# Reviewing a minibinder against acyl-ACP--UDP-N-acetylglucosamine O-acyltransferase

The binder covered a surface where hydrophobic side chains on strands and loops lay beside positively charged helices. This surface belonged to acyl-ACP--UDP-N-acetylglucosamine O-acyltransferase from Verrucomicrobiota, possibly represented here by one domain. All structures and binding effects described here were computed, and none was measured.

Target sequence: MIHPTAIIEAGAQLGAECEVQAYAVVTRHAVLGDRVIVGSFAVIGGDPQHLTFDRRMATQAIIGAGTVLREHVTVNRSIYADGRTVVGENCYLMTAAHVAHDCVIGNHVVVANNVMLAGHTSVGAHTFVGGGVAVHQFTRIGEGAMISGVARVARDAAPFTMVAERDEVIGLNLVGLRRRGVPRASVAELKTAFREVYFTAGNIRETAARALEQGTYQTPEARRFLEFFTSGKRGFARARREGGEEEAQE

Starting minibinder, 88 residues: SDASEYEGLSKEERRAILKGNKARLRKKLKEARADPDASPEYIEAIKDAINLVNYALFFLFGFNFDDPGDRSEQNALMAEVADAEAEL

Predicted structure:
């Protein structure tokens, strides 16, 4: 159902059973999958907030099937001729969330109110980004993560972790892992990999690479966790021992 | 614990309960680490309970709303925390 006050520009591509609410704008650069809901005053496929953007470029904003975009959500199209801003399937973007140019959001992601995803950020599937979170450009947030409300994310956040404040890993997202039915063997390996990565002295990239090479970790989740540290441009959010003064010697 | 027992609580009351759970669990963890008879499994269970409390606090703070749907999930998490603590 398309509300009479909605603006659907000629050339916009909408899948079956889309809903576009009052005063929403779906630009000619938008490609919506089936059953997408565009909330009131949302703008999908608007120009990048980039001072030198050539508006003649044919770039896209892609919204996966079943995704809900609440009131005032903005999704900017890519700044590169071959690039696309992508929001995956079955996502929920809450009021006033902003998705900048060239972001890539996986499936089943929740982006809470007033989240700002700067250009070229990525958010892995099944991640929850809490309200008011700001993410610096080129930052990666891994799969199955939970980002606490009002956190500032300037470093890459590893899969399956809980991140708070300023790039602070406070533990594994154990509830998220359980709810997805991740096997106990994977969770046990993740707990061990987590301690190895965050609490071993030295370079985190080298520690993760060594762990992968040694064959100690066999489960898909543990291996995806470790593989995350072999790339990226922003460095990594780090864990700190709770309590600060306690010794965790075993 | 039953999730319904939390339905009438304010955001501040929920936070206070969760902070209380966390404080007691942190004390248990410190004591367990000093106890030569404490099993690794017991210590891990305490750590998992603290992780669950942190998740519940993040959920309460992370949605930033008094949405009824969020409260139902929060109530379920608070009941889970209470059960985890009681087992220890």
């Amino acid at each position: 159902m398309i509300h009479p006050t909605a603006i659907i520009e000629a050339g916009a591509q909408l899948g079956a059973e889309c809903e576009v609410q009052a005063y929403a704008v779906v630009t000619r650069h938008a490609v919506l999958g089936d059953r997408v809901i565009v909330g009131s005053f949302a703008v999908i496929g608007g120009d990048p907030q980039h001072l030198t953007f050539d508006r003649r470029m044919a770039t896209q904003a892609i919204i996966g099937a079943g995704t809900v975009l609440r009131e005032h959500v903005t999704v900017n199209r890519s700044i590169y001729a071959d690039g696309r801003t992508v929001v995956g399937e079955n996502c929920y973007l809450m009021t006033a969330a902003h998705v900048a140019h060239d972001c890539v959001i996986g499936n089943h992601v929740v982006v809470a109110n007033n989240v700002m995803l700067a250009g070229h950020t990525s958010v892995g599937a099944h991640t929850f980004v809490g309200g008011g979170v700001a993410v610096h450009q080129f930052t990666r947030i891994g799969e199955g993560a939970m980002i606490s409300g009002v956190a500032r994310v300037a470093r890459d956040a590893a899969p399956f972790t809980m991140v708070a404040e300023r790039d602070e890993v406070i533990g594994l997202n154990l509830v998220g892992l359980r709810r997805r039915g991740v096997p106990r063997a994977s969770v046990a390996e993740l707990k061990t990999a987590f301690r190895e990565v965050y609490f071993t002295a030295g370079n985190i990239r080298e520690t993760a690479a060594r762990a992968l090479e040694q064959g100690t970790y066999q489960t898909p989740e543990a291996r995806r966790f470790l593989e995350f540290f072999t790339s990226g441009k922003r460095g990594f959010a780090r864990a700190r021992r709770e309590g600060g003064e306690e010794e965790a010697q075993e | 614990s039953d999730a319904s027992e939390y339905e009438g609580l304010s955001k501040e009351e929920r936070r206070a309960i969760l902070k209380g759970n966390k404080a007691r669990l942190r004390k248990k963890l410190k004591e367990a680490r000093a106890d030569p008879d404490a099993s690794p499994e017991y210590i891990e269970a305490i750590k998992d309970a603290i992780n669950l409390v942190n998740y519940a606090l993040f959920f309460l703070f992370g949605f930033n709303f008094d949405d009824p749907g969020d409260r139902s999930e929060q109530n379920a998490l608070m009941a889970e925390v209470a059960d985890a603590e009681a087992e220890l």

At the start, the binder's third helix laid Asn51, Asn54, Tyr55 and Phe58 across a target patch that included Met146, Met162, Ile170 and Leu174. Binder Glu44 and Asp48 paired with target Lys191, while Glu73 and Glu80 in the fourth helix paired with target Arg179 and Arg178, respectively.

Each trial modified the baseline, the best design up to that point. Residues numbered up to 88 below are the binder's, and all higher numbers are the target's.

## Trial 1: aspartate 48 to glutamine, phenylalanine 65 to glutamate

Replacing aspartate 48 with glutamine and phenylalanine 65 with glutamate gave what was expected to be a much weaker binder. Asp48 had formed a salt bridge with target Lys191, and Phe65, in a loop, had rested against target Asn113. The variant could not be placed reliably, leaving its contacts unknown and the cause unassigned. The starting design remained the baseline.

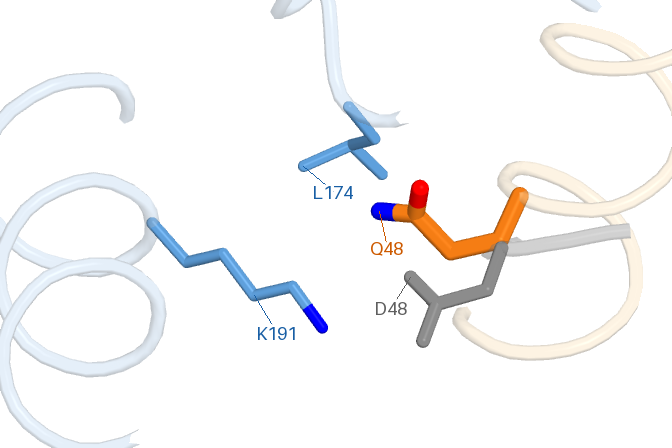
Aspartate 48 to glutamine beside target Leu174 and Lys191, with the old side chain gray, the new one orange and target residues blue. The close-ups each come from a single predicted structure, whose polar contacts are dashed; the text counts only contacts that most of the models share.

## Trial 2: lysine 47 to glutamate, asparagine 54 to leucine

With lysine 47 changed to glutamate and asparagine 54 to leucine, the design was expected to be a stronger binder. In the third helix, Lys47 had lacked a consistent partner, whereas Glu47 formed a salt bridge with target Arg195, despite lying near the like-charged Glu242. Leu54 kept the contact Asn54 had made with target Ile170, presumably offering a better hydrophobic match. Either replacement could have helped, and both entered the baseline.

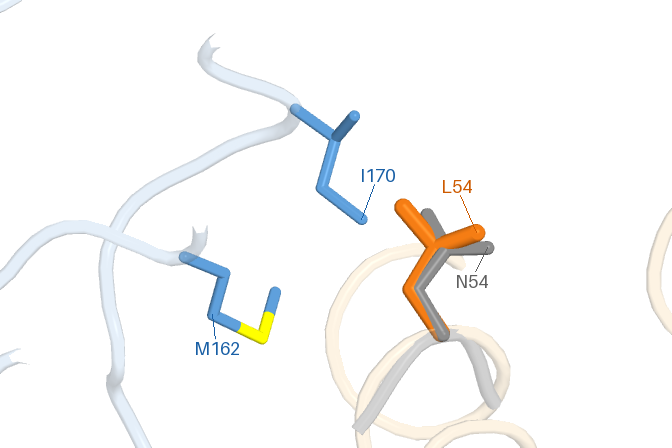
Asparagine 54 to leucine, with target Met162 and Ile170.

## Trial 3: leucine 77 to lysine, glutamate 80 to arginine

A much weaker binder was expected from leucine 77 to lysine together with glutamate 80 to arginine. Leu77 had only grazed target Arg179, and Glu80 had paired with Arg178. Both new side chains put positive charge near Arg179, which lost its salt bridge to binder Glu73 and its hydrogen bond to Tyr55. Repulsion probably disturbed this edge of the interface, and neither replacement was kept.

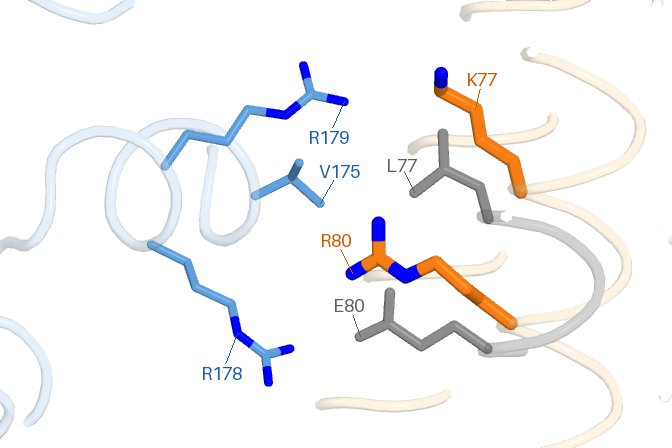
Glutamate 80 to arginine and leucine 77 to lysine, with target Val175, Arg178 and Arg179.

## Trial 4: phenylalanine 61 to asparagine

Phenylalanine 61 to asparagine left the expected binding about the same. The ring, in the loop after the third helix, had lain against target Gly149 and Val150, while asparagine merely brushed Gly149. That aromatic contact apparently contributed little. The baseline kept Phe61.

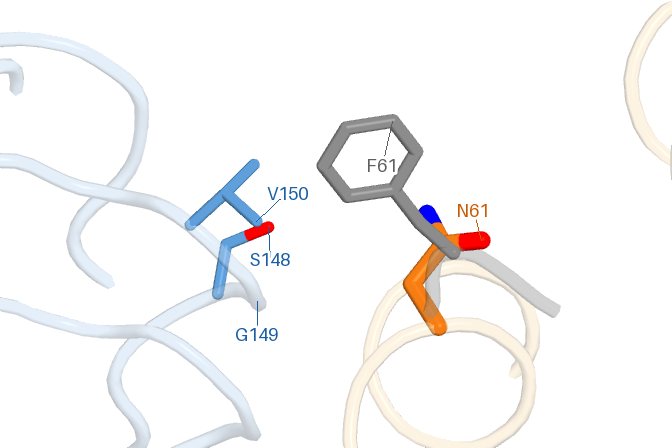
Phenylalanine 61 to asparagine, with target Ser148, Gly149 and Val150.

## Trial 5: asparagine 51 to phenylalanine, phenylalanine 58 to tyrosine

The variant combining asparagine 51 to phenylalanine and phenylalanine 58 to tyrosine was expected to bind far more weakly. Phe51 met target Ile170 and Gly171, giving up the asparagine's hydrogen bond to the Leu172 backbone and its contact with Leu174. Tyr58 retained Ser148 and Ile170 and reached Ala164, but lost Met146 and Met162. The missing hydrogen bond, the added bulk or both may have been responsible. The pair was discarded.

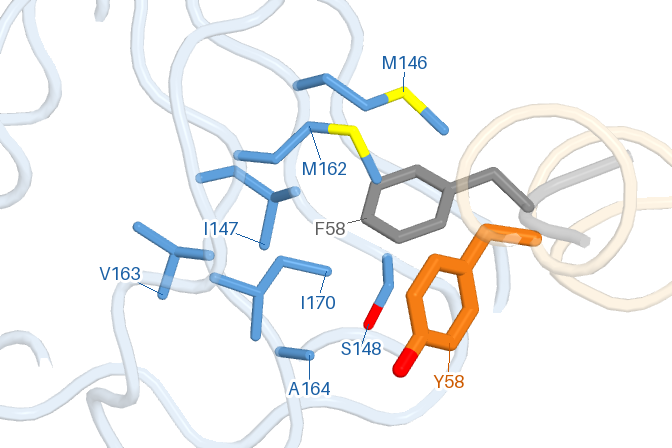
Phenylalanine 58 to tyrosine among target residues including Met146, Ser148, Met162, Ala164 and Ile170.

## Trial 6: aspartate 48 to isoleucine, glutamate 80 to glutamine

Aspartate 48 to isoleucine with glutamate 80 to glutamine was expected to produce a much weaker binder. Their respective salt bridges to target Lys191 and Arg178 disappeared. Ile48 leaned on Leu174 and Arg178, and Gln80 found no lasting partner. The binder shifted, also breaking the links from Glu44 to Lys191 and from Tyr55 and Glu73 to Arg179. A new salt bridge from Glu47 and new hydrogen bonds from Asn51 evidently did not compensate, so the baseline stood.

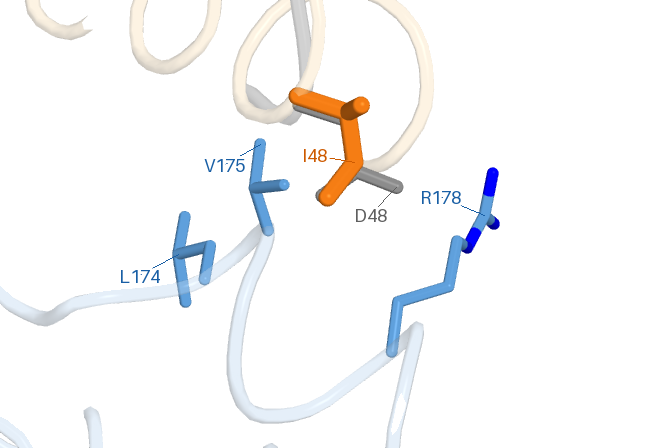
Aspartate 48 to isoleucine near target Leu174, Val175 and Arg178, with the old binder laid onto the new pose.

## Trial 7: aspartate 48 to glutamine

On its own, aspartate 48 to glutamine was expected to make a much weaker binder. The salt bridge with target Lys191 gave way to glancing contacts with Lys191 and Leu174, although binder Leu29 and Arg33 gained contacts with target Glu242. Glutamine is polar but uncharged, so the result suggested that this position needed a negative charge, consistent with trials 1 and 6. Asp48 stayed.

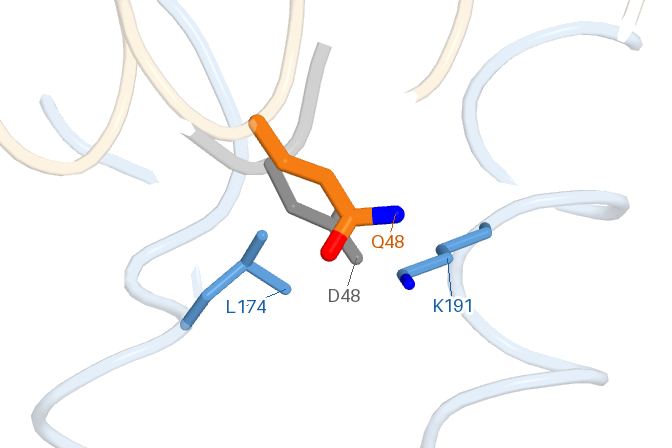
Aspartate 48 to glutamine, with target Leu174 and Lys191.

## Trial 8: glutamate 44 to aspartate

Expected binding hardly moved when glutamate 44 became aspartate. Both acids reached target Lys191 from the third helix, suggesting that the flexible lysine could accommodate a shorter partner. The replacement was not adopted.

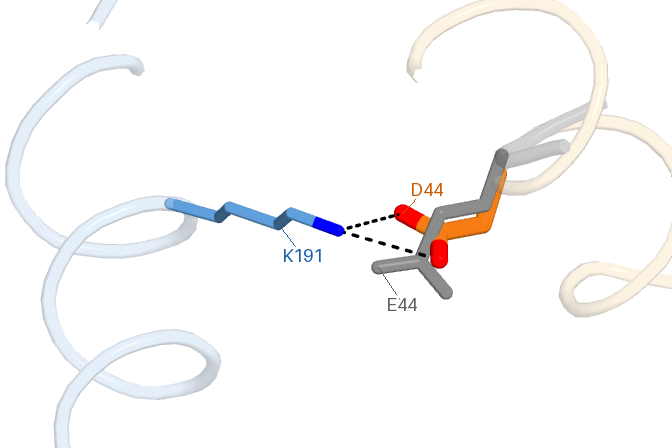
Glutamate 44 to aspartate, with target Lys191.

## Trial 9: phenylalanine 63 to leucine

Changing phenylalanine 63 to leucine gave a binder expected to be about as strong as the baseline. The loop's contact with target Phe128 vanished, while binder Tyr55 gained one with target Asn173. The pairing of aromatic rings seemed dispensable, though Phe63 was retained.

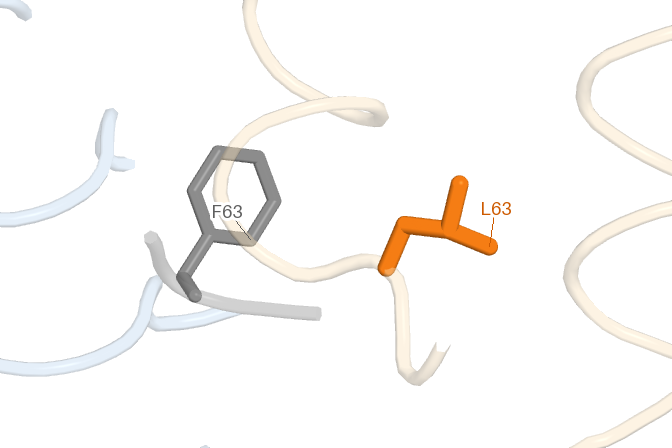
Phenylalanine 63 to leucine, with the old binder laid onto the new pose and no target residue near enough to be drawn.

## Trial 10: arginine 26 to glutamate

Arginine 26 to glutamate made little difference to expected binding. From the second helix, Arg26 had touched target Glu246 and Glu247, forming a salt bridge with the former. Glu26 made no persistent contact, and binder Gly62 gained a backbone hydrogen bond to target Gly131. The target's acidic tail may have been too mobile to offer much grip. The baseline was unchanged.

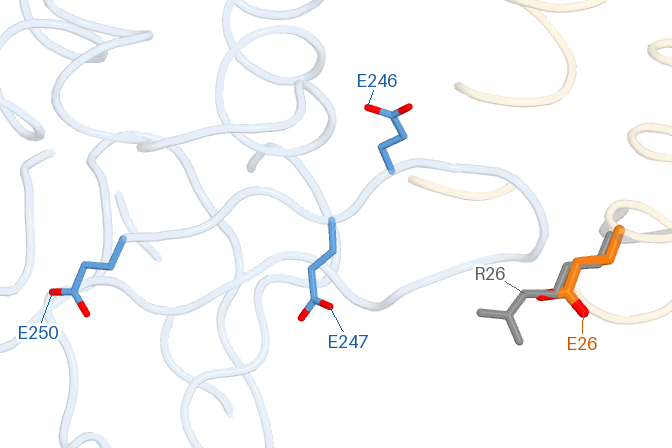
Arginine 26 to glutamate, with target Glu246, Glu247 and Glu250.

## Trial 11: glutamate 47 to serine, phenylalanine 61 to alanine

Glutamate 47 to serine plus phenylalanine 61 to alanine was expected to be neither a stronger nor a weaker binder. The pose shifted, and neither small side chain held a partner, so the contacts with target Arg195, Gly149 and Val150 were lost. This hinted that the Glu47 salt bridge was no essential anchor. Neither replacement was carried forward.

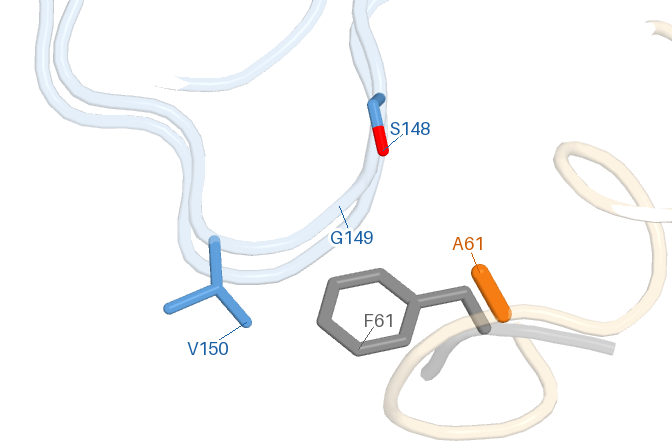
Phenylalanine 61 to alanine, with target Ser148, Gly149 and Val150.

## Trial 12: phenylalanine 58 to alanine

Phenylalanine 58 to alanine was expected to yield a stronger binder. Alanine still touched target Met146 and Ser148 but no longer reached Met162 or Ile170, and binder Tyr55 lost its hydrogen bond to target Arg179. These losses did not explain the gain. Possibly the ring had been crowded and a methyl group let the helix settle, which would also fit the tyrosine variant in trial 5. Ala58 joined the baseline.

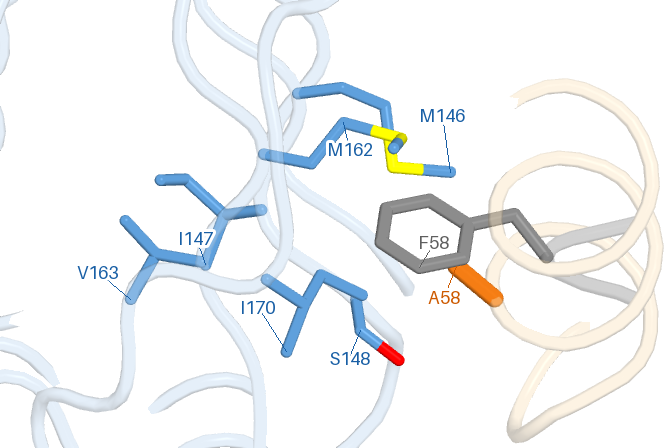
Phenylalanine 58 to alanine among target residues including Met146, Ser148, Met162 and Ile170.

## Trial 13: asparagine 51 to threonine

A weaker binder was expected after asparagine 51 to threonine. Threonine preserved the contact with target Leu174, which binder Asp48 now also touched, but lost the hydrogen bond to the Leu172 backbone. Its hydroxyl probably could not reach as far as the amide. Phenylalanine had forfeited the same bond in trial 5, and Asn51 was kept.

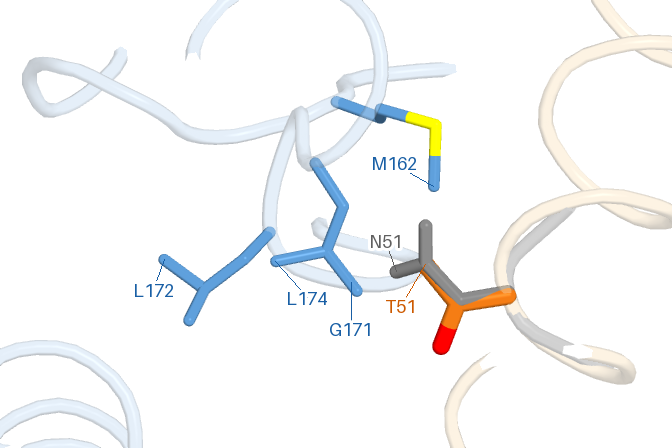
Asparagine 51 to threonine, with target Met162, Gly171, Leu172 and Leu174.

## Trial 14: glutamate 47 to tyrosine, tyrosine 55 to tryptophan

Glutamate 47 to tyrosine and tyrosine 55 to tryptophan together were expected to give a weaker binder. Glu47 had no regular partner in this baseline, whereas Tyr47 met target Ile170, Gly171 and Phe194. Trp55 kept Met146 and Val175, lost Met162, reached Gly176 and Arg179, and hydrogen-bonded to Asn173. These contacts belonged to a different pose, perhaps forced by the larger rings. Both replacements were dropped.

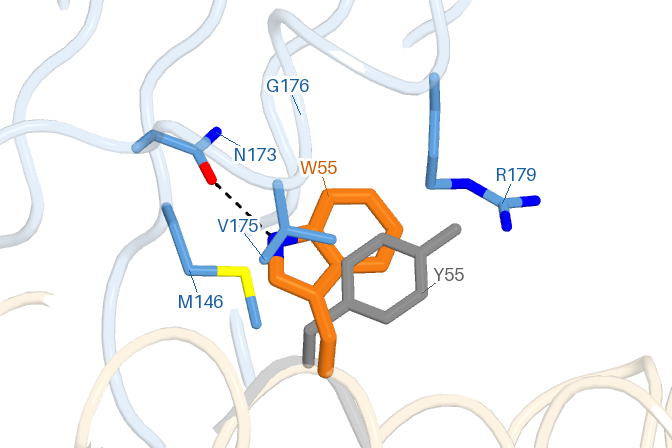
Tyrosine 55 to tryptophan near target Met146, Asn173, Val175 and Arg179, with the old binder laid onto the new pose.

## Trial 15: phenylalanine 61 to asparagine, aspartate 70 to glutamine

With phenylalanine 61 to asparagine and aspartate 70 to glutamine, the design was expected to bind more strongly. Asn61 gave up target Val150, stayed against Gly149 and hydrogen-bonded to Ser148. In the fourth helix, where Asp70 had been unengaged, the longer, neutral Gln70 lay against target Met94 and hydrogen-bonded to Asn113. Asn61 alone had made little difference in trial 4, but Phe58 was present then, so the credit could not be divided. Both entered the baseline.

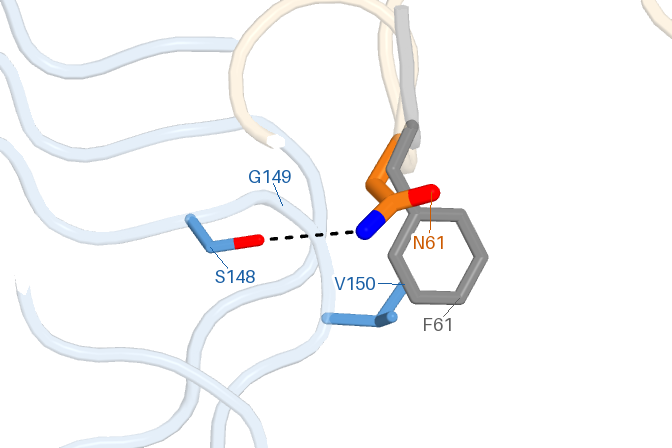
Phenylalanine 61 to asparagine, with target Ser148, Gly149 and Val150.

## Trial 16: tyrosine 55 to histidine, glycine 62 to alanine

The pairing of tyrosine 55 to histidine with glycine 62 to alanine was expected to be a weaker binder. His55 retained target Met146, Met162 and Val175 and added a hydrogen bond to Asn173. Gly62 had skimmed target Gly131, Gly132, Gly149 and Val150, while Ala62 brushed only Gly131 and Gly149. The contacts offered no clear cause, though a more polar ring or a stiffer loop may have fitted less well. The baseline stood.

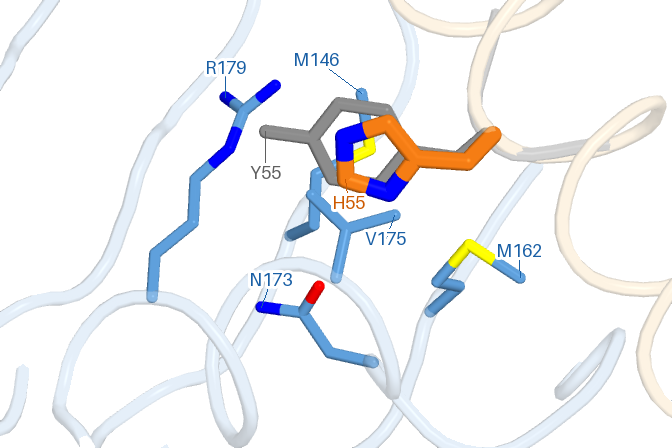
Tyrosine 55 to histidine among target residues including Met146, Met162, Asn173 and Val175.

## Trial 17: glutamine 70 to methionine

Glutamine 70 to methionine left expected binding essentially level. Methionine maintained the contact with target Met94 without the hydrogen bond to Asn113. Reaching Met94 may therefore have mattered more than that bond, or hydrophobic contact may have offset its loss. Gln70 remained.

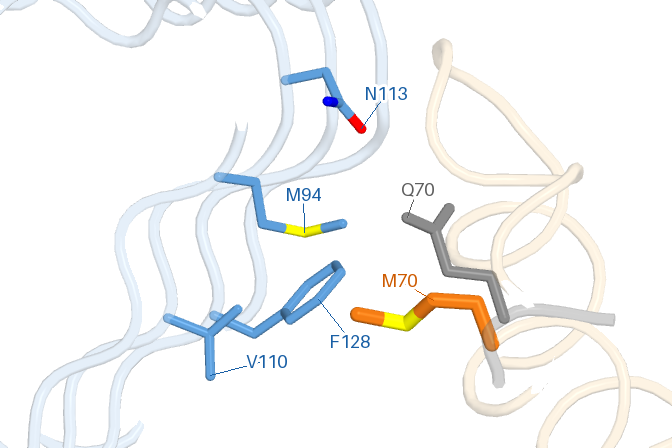
Glutamine 70 to methionine, with target Met94, Val110, Asn113 and Phe128.

## Trial 18: glycine 62 to tyrosine, glutamate 80 to arginine

Glycine 62 to tyrosine alongside glutamate 80 to arginine was expected to result in a weaker binder. Tyr62 exchanged glycine's light contacts for target Ala112 and Phe128. Arg80 replaced the salt bridge to target Arg178 with positive charge near both Arg178 and Arg179. Repulsion was a plausible cause, as in trial 3, but losing glycine could also have contributed. Neither replacement was kept.

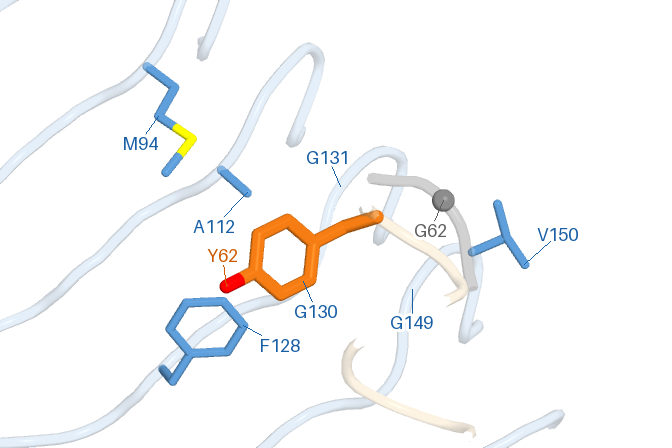
Glycine 62 to tyrosine among target residues including Ala112, Phe128, Gly131 and Gly149.

## The resulting design and what the predictions favored

The best design came from trial 15 and was expected to be a much stronger binder than the start, with a confidently modelled interface. It carried lysine 47 to glutamate, asparagine 54 to leucine, phenylalanine 58 to alanine, phenylalanine 61 to asparagine and aspartate 70 to glutamine.

Final sequence: SDASEYEGLSKEERRAILKGNKARLRKKLKEARADPDASPEYIEAIEDAINLVLYALAFLNGFNFDDPGQRSEQNALMAEVADAEAEL

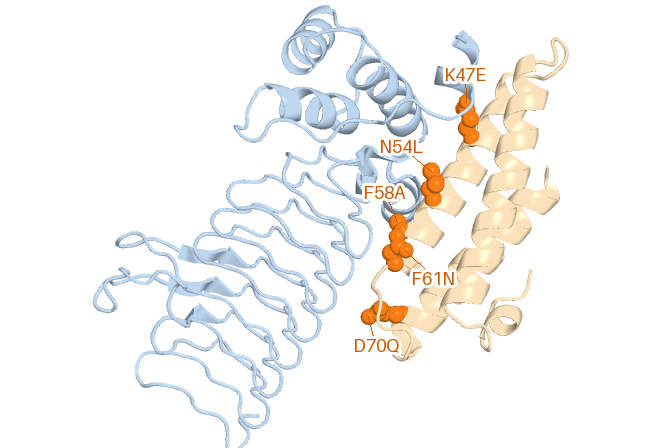
The whole final complex, with the target pale blue, the binder pale orange and side chains that differ from the start as orange spheres.

The predictions favored acidic side chains facing the target's basic helices. Binder Asp48 opposite Lys191 had the clearest support, and either acid served at position 44. Glu73 and Glu80 complemented Arg179 and Arg178, although Glu73 was never replaced and Glu80 never replaced alone.

Along the third helix, they favored Asn51 for its bond to the Leu172 backbone, Tyr55 against Met146, Met162 and Val175, and a small alanine at 58 beside Met146 and Ser148. Leu54 near Ile170, Asn61 at Ser148 and Gln70 at Met94 each arrived in a beneficial pair, with methionine comparable at 70. The contacts of Arg26, Glu47 and Phe63 appeared dispensable.

The changes to avoid, on these predictions, were neutralizing Asp48, giving up the Asn51 hydrogen bond and placing positive charge near Arg178 and Arg179. Variants that replaced Tyr55 or Gly62 also fared worse, though always with another replacement present, so both were best left in place.